Interviewer: The target is the divalent-cation tolerance protein CutA from Chlamydiota: MSHKWPICVNKKGFVQIYWTCGSIGEAREIACYLVENHLVACANIIPNVESVYLWKEKLESGAEVKVIFKTREEKFEAVKETILQRCSYDVPEILQVPITDGHQPYLDWVASQMPKP

The starting binder is a nanobody: QVQLQESGGGLVQAGGSLRLSCAASGTIISISRMGWYRQAPGKERELVASISINGITKYADSVKGRFTISRDNAKNTVYLQMNSLKPEDTAVYYCAVLEARGFHSDKYDIYWGQGTQVTVSS

Predicted structure:
């Protein structure tokens, strides 16, 4: 059994990408495109999200659809550009959230869905 | 309040070119799209071209290949390069700025410029 302290290495990790849009149809269409083109491993589509926010000092609310993608960090810019080109919102929520740890067989599956460039 | 300053209209012969510009100022924190609409006498105002904050353009079919829209985000200015002008392009051209409602919507408040006359003589 080795007692050697591991050398700190730089690794590209996995990320979740949060995207909010206005309709289930748009969510399905763009998610399918991203999966089919190997830009994301999968998408979770959450309909009936209620958004609450202030707009010009008035409280507003509306129904939206949230999509959560899992992919490699290096894919974020391509995923973002694809969404911006195809979605109806001009300024959609698109956020990258690092996955700091996870169930390794699941992460291996995520990696397997995105062949090398 | 958003204020729009348009320039570049005028009289030009068919086949000529004009370049419109429009600078937006004021409290502009959520401009989603800028563009140009036009209205000929007796007709409804129609989209000519628009460009999103991300650079995505839309053009009316009647102007594709002849008009080019661009924007300078640092100056909050939109430009419309109009080439190969035809008498049918004669109209008042309005700068438009679309402000997204709350970033959680595909609905917009639209702010309009005063309009600039473009006249294309045969």
């Amino acid at each position: 059994m080795s007692h050697k302290w591991p050398i700190c290495v730089n690794k590209k990790g996995f990320v979740q990408i949060y995207w909010t849009c206005g309709s289930i149809g748009e969510a399905r269409e763009i998610a399918c495109y991203l999966v089919e083109n190997h830009l994301v491993a999968c998408a979770n589509i959450i309909p009936n999200v209620e958004s609450v926010y202030l707009w010009k000092e008035k409280l507003e609310s509306g129904a939206e659809v949230k999509v959560i993608f899992k992919t490699r960090e290096e894919k974020f810019e391509a995923v973002k550009e694809t969404i911006l080109q195809r979605c109806s919102y001009d300024v959609p929520e698109i956020l990258q959230v690092p996955i700091t740890d996870g169930h390794q067989p699941y992460l291996d599956w995520v990696a397997s869905q995105m062949p090398k460039p | 309040q958003v204020q729009l300053q348009e320039s570049g209209g005028g009289l030009v012969q068919a086949g000529g070119s004009l370049r419109l510009s429009c600078a937006a100022s004021g409290t502009i924190i959520s401009i989603s799209r800028m563009g140009w609409y036009r209205q000929a006498p007796g007709k409804e105002r129609e989209l000519v071209a628009s460009i999103s904050i991300n650079g995505i353009t839309k053009y009316a079919d009647s102007v594709k290949g002849r008009f080019t829209i661009s924007r300078d985000n640092a100056k909050n200015t939109v430009y419309l390069q109009m080439n190969s002008l035809k008498p049918e392009d004669t109209a008042v051209y309005y700068c438009a700025v679309l402000e997204a409602r709350g970033f959680h919507s595909d609905k917009y408040d639209i702010y309009w410029g005063q309009g600039t006359q473009v006249t294309v003589s045969s």

Which part of the target are we considering?

Designer: The site includes strand residues T20, S51, Y53, W55, E60 and E64, helix residues L84 and Q85, and loop residues K56 and S88 through E93. Numbering is sequential along each chain, without an antibody scheme. All structures and binding effects here are computed, not measured. Each nanobody mutant is compared with the parent, the best design so far.

Interviewer: What does Y108W do in CDR3?

Designer: The starting nanobody has no reliable placement on the target, so Y108 has no assignable partners. Predicted affinity falls. The tryptophan mutant also lacks a dependable pose, leaving the cause unclear.

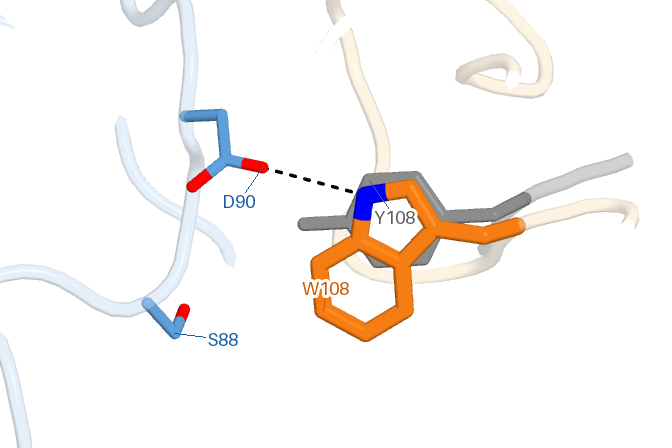
Y108W near target S88 and D90, with the old side chain gray, the new one orange and target residues blue. Throughout, dashed lines are the polar contacts of just the one model drawn; some don't hold up in repeat predictions, and the text doesn't count them.

Interviewer: And S105T, in the same loop?

Designer: The serine's contacts are unknown too. This substitution is predicted to be neutral. Threonine keeps the hydroxyl and adds a methyl group, without settling the pose.

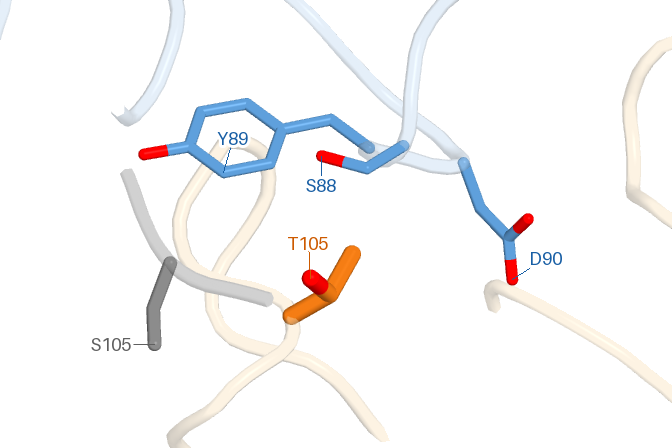
S105T beside target S88, Y89 and D90.

Interviewer: What about F103V with D109E?

Designer: Neither CDR3 residue has an established partner. The mutant ranks about the same. Trading a ring for a small branched side chain and lengthening an acid leaves the placement uncertain.

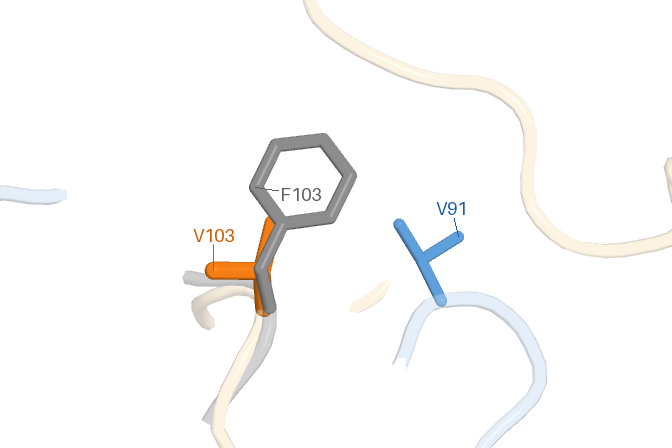
F103V with target V91.

Interviewer: Suppose we combine R33E in CDR1 with N54Q in CDR2?

Designer: Both original residues lack defined contacts. The pair is predicted to be deleterious, and the pose stays unresolved. Reversing a positive charge might be unfavorable at a site with several acids, but the longer amide could also contribute.

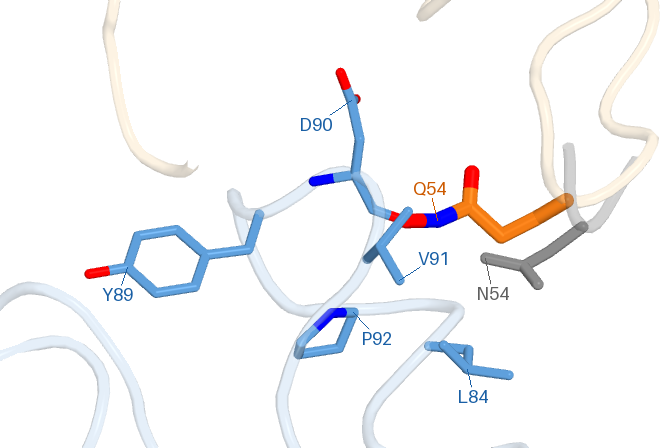
N54Q with target L84 and Y89 through P92.

Interviewer: How about S32K and R33K, both in CDR1?

Designer: Again the parent offers no trustworthy contacts. Predicted affinity is lower, with no clear pose. Lysine preserves the charge at 33, so either arginine's particular shape matters or the added bulk and charge at 32 are unwelcome.

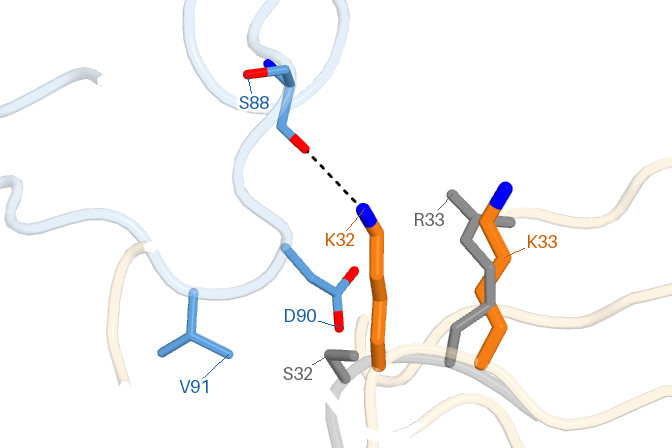
S32K and R33K near target S88, D90 and V91.

Interviewer: What happens with D109Q?

Designer: This CDR3 aspartate has no known partner yet. Predicted affinity is essentially unchanged. The mutant remains poorly placed, and the acid's charge seems dispensable in this parent.

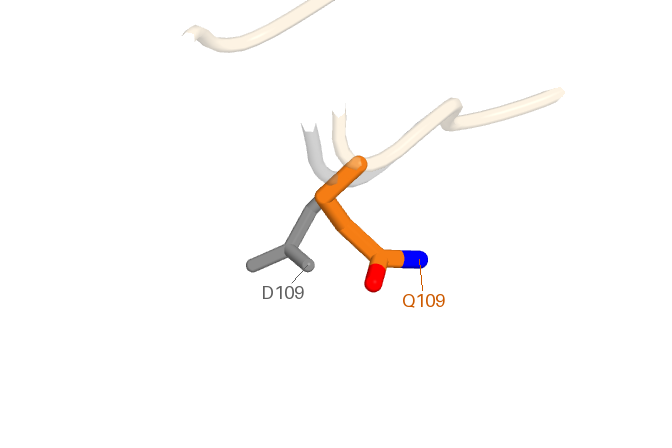
D109Q, with the old binder laid onto the new pose and no target residue close enough to draw.

Interviewer: And S52W in CDR2 with H104N in CDR3?

Designer: I can't assign contacts to the serine or the histidine. Together the substitutions are predicted to diminish binding. One adds a large ring and the other removes a ring, and with no reliable pose their effects can't be separated.

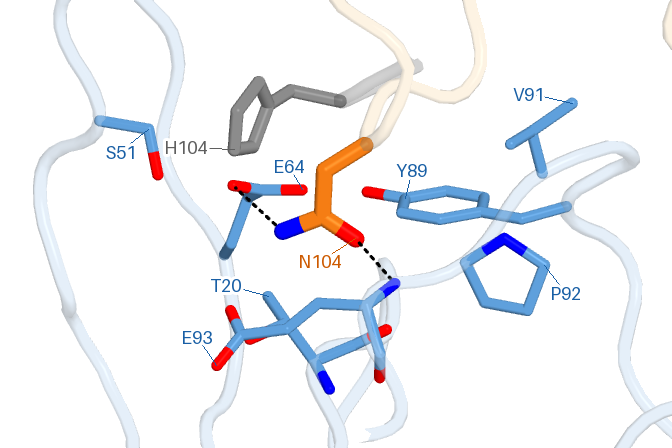
H104N among target residues including S51, E64, Y89 and V91.

Interviewer: What about I56L in CDR2 with E99V in CDR3?

Designer: Their starting partners are undetermined. This mutant ranks worse and remains without a credible placement. Losing a charge is a bigger chemical change than moving a methyl branch, though either could be responsible.

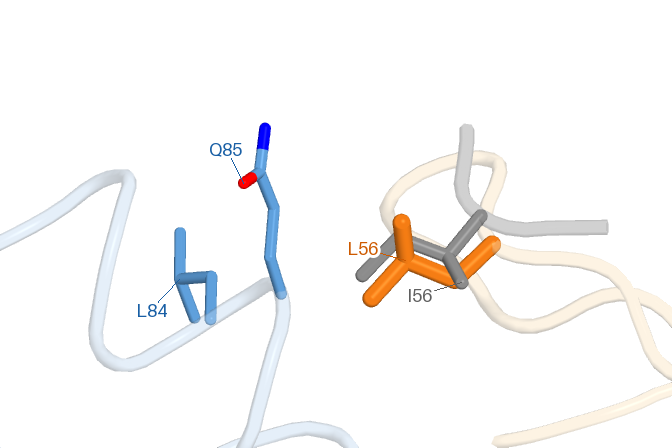
I56L beside target L84 and Q85.

Interviewer: Does D106E change anything?

Designer: The aspartate, in CDR3, has no dependable contacts. Extending it by one carbon is predicted to be neutral. The charge is preserved and the pose is still uncertain.

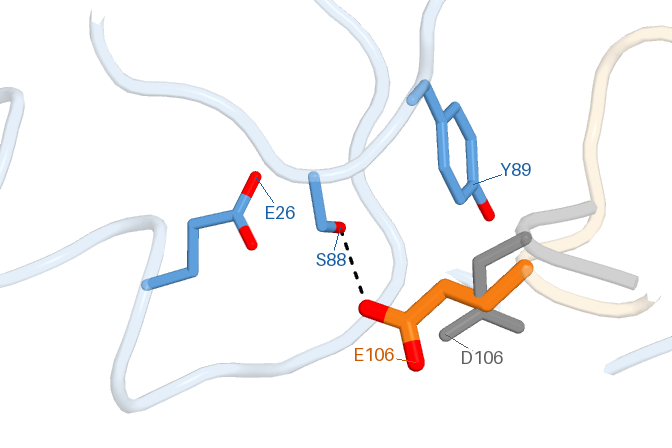
D106E with target E26, S88 and Y89.

Interviewer: And D106H together with Y108K?

Designer: Neither original side chain can be located against the target. Predicted affinity falls. The loop loses an acid and a tyrosine while becoming more positive, but no firm pose shows which change matters.

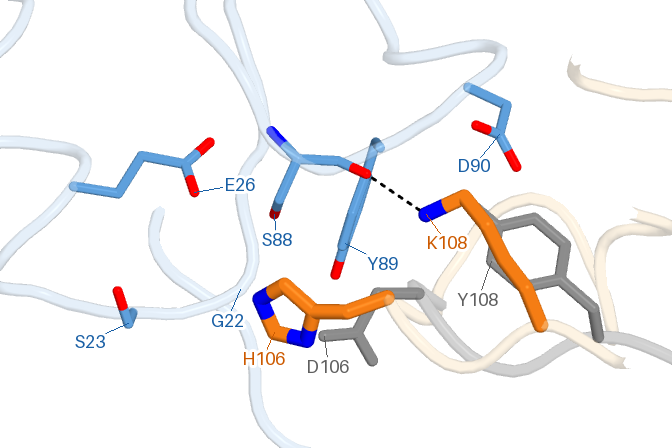
D106H and Y108K near target residues including E26, Y89 and D90.

Interviewer: What if we make S105A and Y108S?

Designer: Starting from the same undefined contacts, predicted affinity holds about level. This time the model can be read: nanobody A105 grazes target Y89, while S108 has no consistent partner. Such a light touch apparently adds little, so the parent stays.

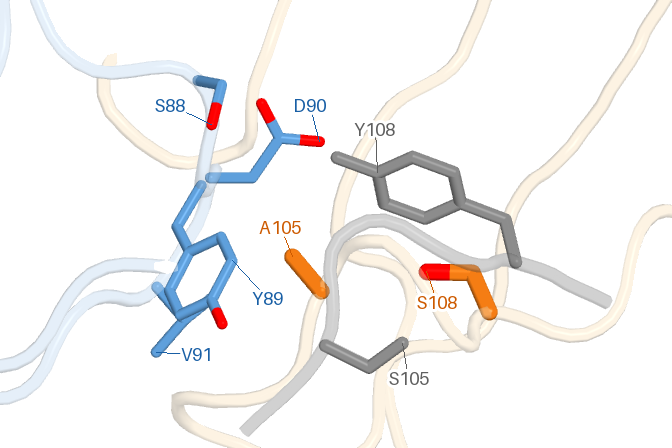
S105A and Y108S beside target S88 through V91.

Interviewer: How does S32G fare?

Designer: The CDR1 serine has no identified partner, and removing its side chain is predicted to be neutral. The placement remains doubtful, but the hydroxyl seems unnecessary here.

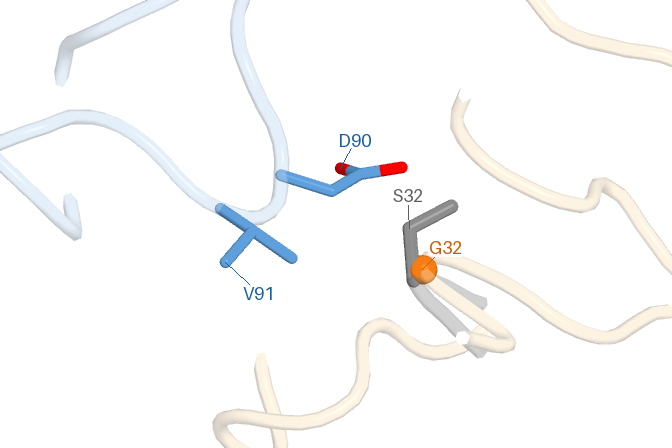
S32G near target D90 and V91.

Interviewer: And R33A with D106E?

Designer: The parent defines contacts for neither. The mutant ranks worse, again without a reliable pose. Since D106E alone is neutral in the predictions, losing the arginine is the likelier cause. That fits the other mutants that replace R33.

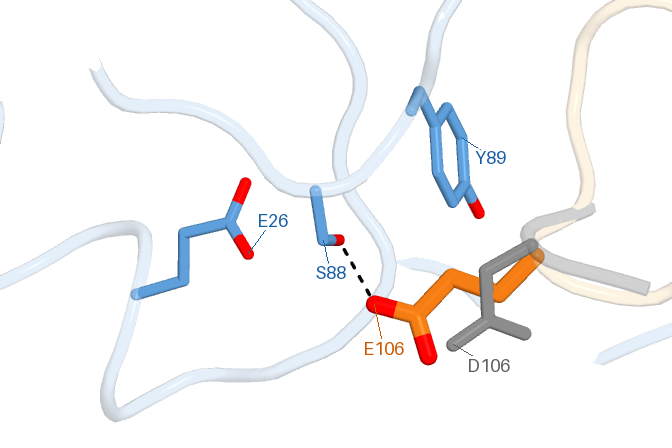
D106E, from the mutant also carrying R33A, with target E26, S88 and Y89.

Interviewer: What about F103G with S105T?

Designer: Both CDR3 positions start without established contacts. Predicted affinity rises, and this becomes the parent. Nanobody G103 lightly brushes target E64, Y89 and V91, and T105 just reaches Y89. S105T alone makes no clear difference, which points to the glycine or the combination. Glycine may allow a closer approach or a backbone turn that phenylalanine and valine hinder.

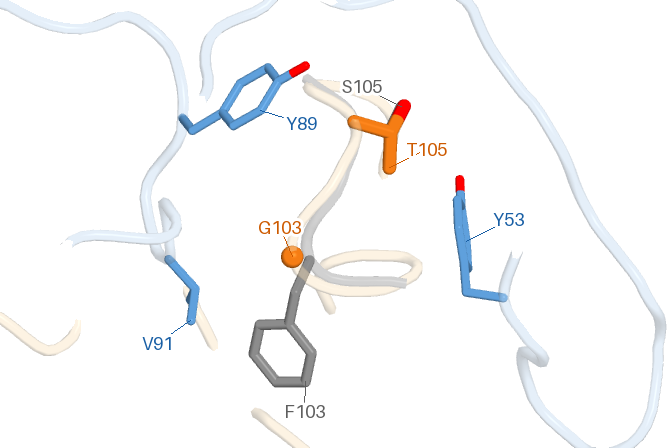
F103G and S105T with target Y53, Y89 and V91.

Interviewer: On that parent, what do I53L and A100P do?

Designer: I53 in CDR2 has no persistent contact, and A100 in CDR3 only skims target W55. The pair is predicted to boost binding and is carried forward. L53 still has no stable partner, but P100 rests against target V91. Elsewhere, nanobody D109 gains a hydrogen bond to target W55, while nanobody H104 loses its packing against target S51. Proline may stiffen the loop while offering a nonpolar surface to the valine, although its effect isn't isolated from the leucine's.

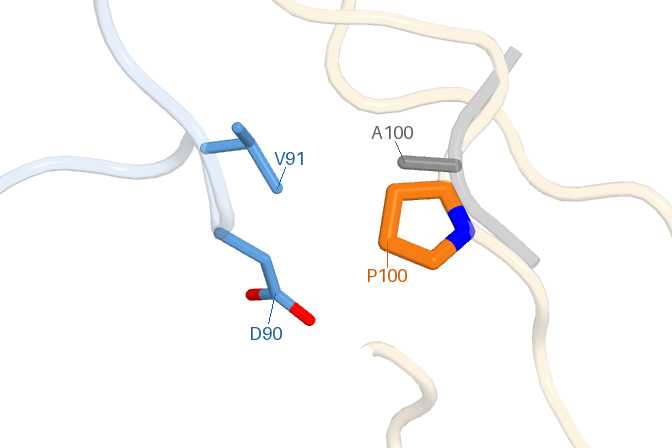
A100P beside target D90 and V91.

Interviewer: And S52N?

Designer: This CDR2 serine makes no lasting contact with the target. The substitution is predicted to be beneficial and joins the parent. N52 hydrogen-bonds to target D90 and packs against it, and neighboring L53 now leans on D90 too. Asparagine's amide probably reaches an acid that serine is too short to engage. The earlier tryptophan offers length as well, but with far more bulk and alongside another substitution.

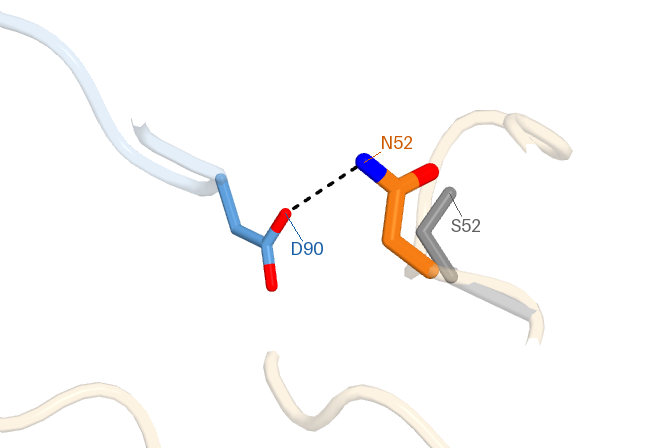
S52N with target D90.

Interviewer: What happens with E99V and Y108L?

Designer: In this parent, nanobody E99 lies against target W55 and forms a salt bridge with target K56. Nanobody Y108 packs against target D90 and hydrogen-bonds to it. Predicted affinity is far lower, so the parent stays. The mutant no longer has a dependable pose. Valine and leucine can't supply those polar side-chain interactions, so two anchors probably go at once. I can't divide the blame, especially as serine at 108 is tolerated in an earlier mutant.

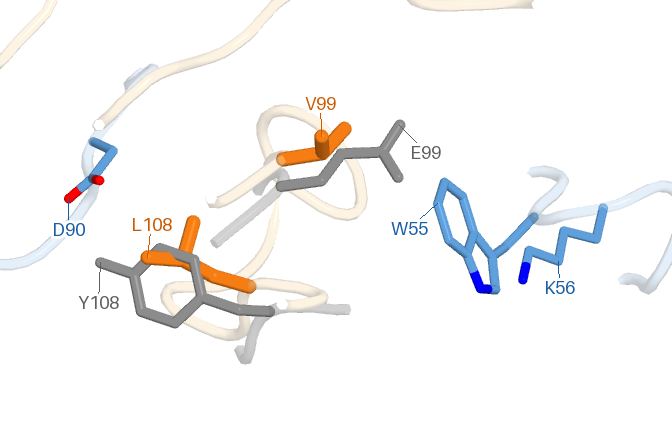
E99V and Y108L with target W55, K56 and D90.

Interviewer: And I56L with G102A?

Designer: Nanobody I56 sits against target Q85, and G102 makes glancing contact with target W55 and V91. This mutant ranks worse. L56 keeps the contact with Q85, whereas A102 has no regular partner. The added methyl may disturb the loop's shape, but both mutants containing I56L rank below their parents, so the leucine remains a suspect.

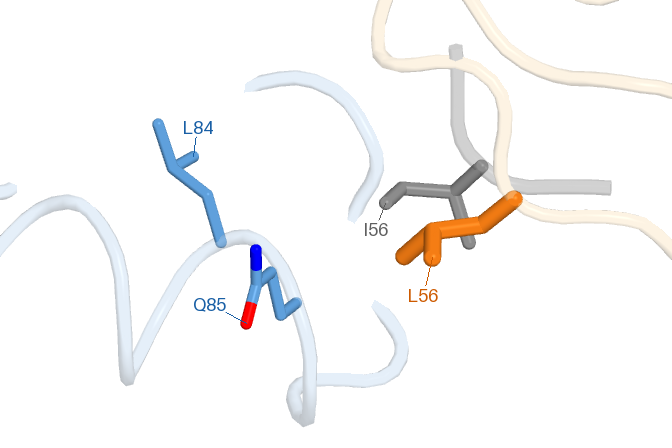
I56L beside target L84 and Q85.

Interviewer: Which design comes out best overall?

Designer: The one carrying S52N, I53L, A100P, F103G and S105T. It ranks far better than the start, and its modelled interface is moderately confident.

Its sequence is: QVQLQESGGGLVQAGGSLRLSCAASGTIISISRMGWYRQAPGKERELVASINLNGITKYADSVKGRFTISRDNAKNTVYLQMNSLKPEDTAVYYCAVLEPRGGHTDKYDIYWGQGTQVTVSS

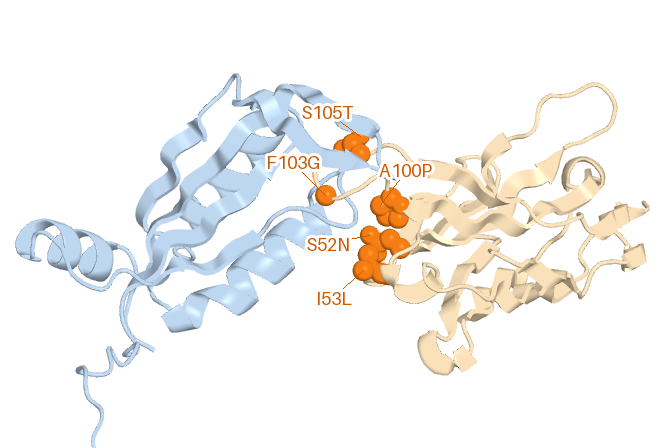
The final complex, with the target pale blue, the binder pale orange and side chains that differ from the start as orange spheres.

Interviewer: So what does this target want from a binder?

Designer: The predictions favor surrounding target D90 with complementary side chains. From the nanobody, R33 supplies a salt bridge, N52 and Y108 supply hydrogen bonds, and L53 adds packing.

Around target W55 and K56, they favor acids and side chains that can lie against the ring. Nanobody E99 and D109 pair with K56, and Y111 hydrogen-bonds to it. E99 and R101 pack against W55, D109 hydrogen-bonds to it, and R101 also forms a salt bridge with target E60.

Nanobody H104 suits a spot needing a polar ring. In the final model it packs against target S51, Y53 and E64, hydrogen-bonds to E64, and makes a backbone hydrogen bond with Y89. Further packing comes from nanobody P100 on target V91, D106 on Y89 and I56 on Q85. Most of these roles are read from the model, without a single substitution to test them.

The predictions also favor keeping CDR3's proline at 100 and glycines at 102 and 103. They argue against replacing R33, pairing I56L with G102A, and especially turning both E99 and Y108 into purely nonpolar residues.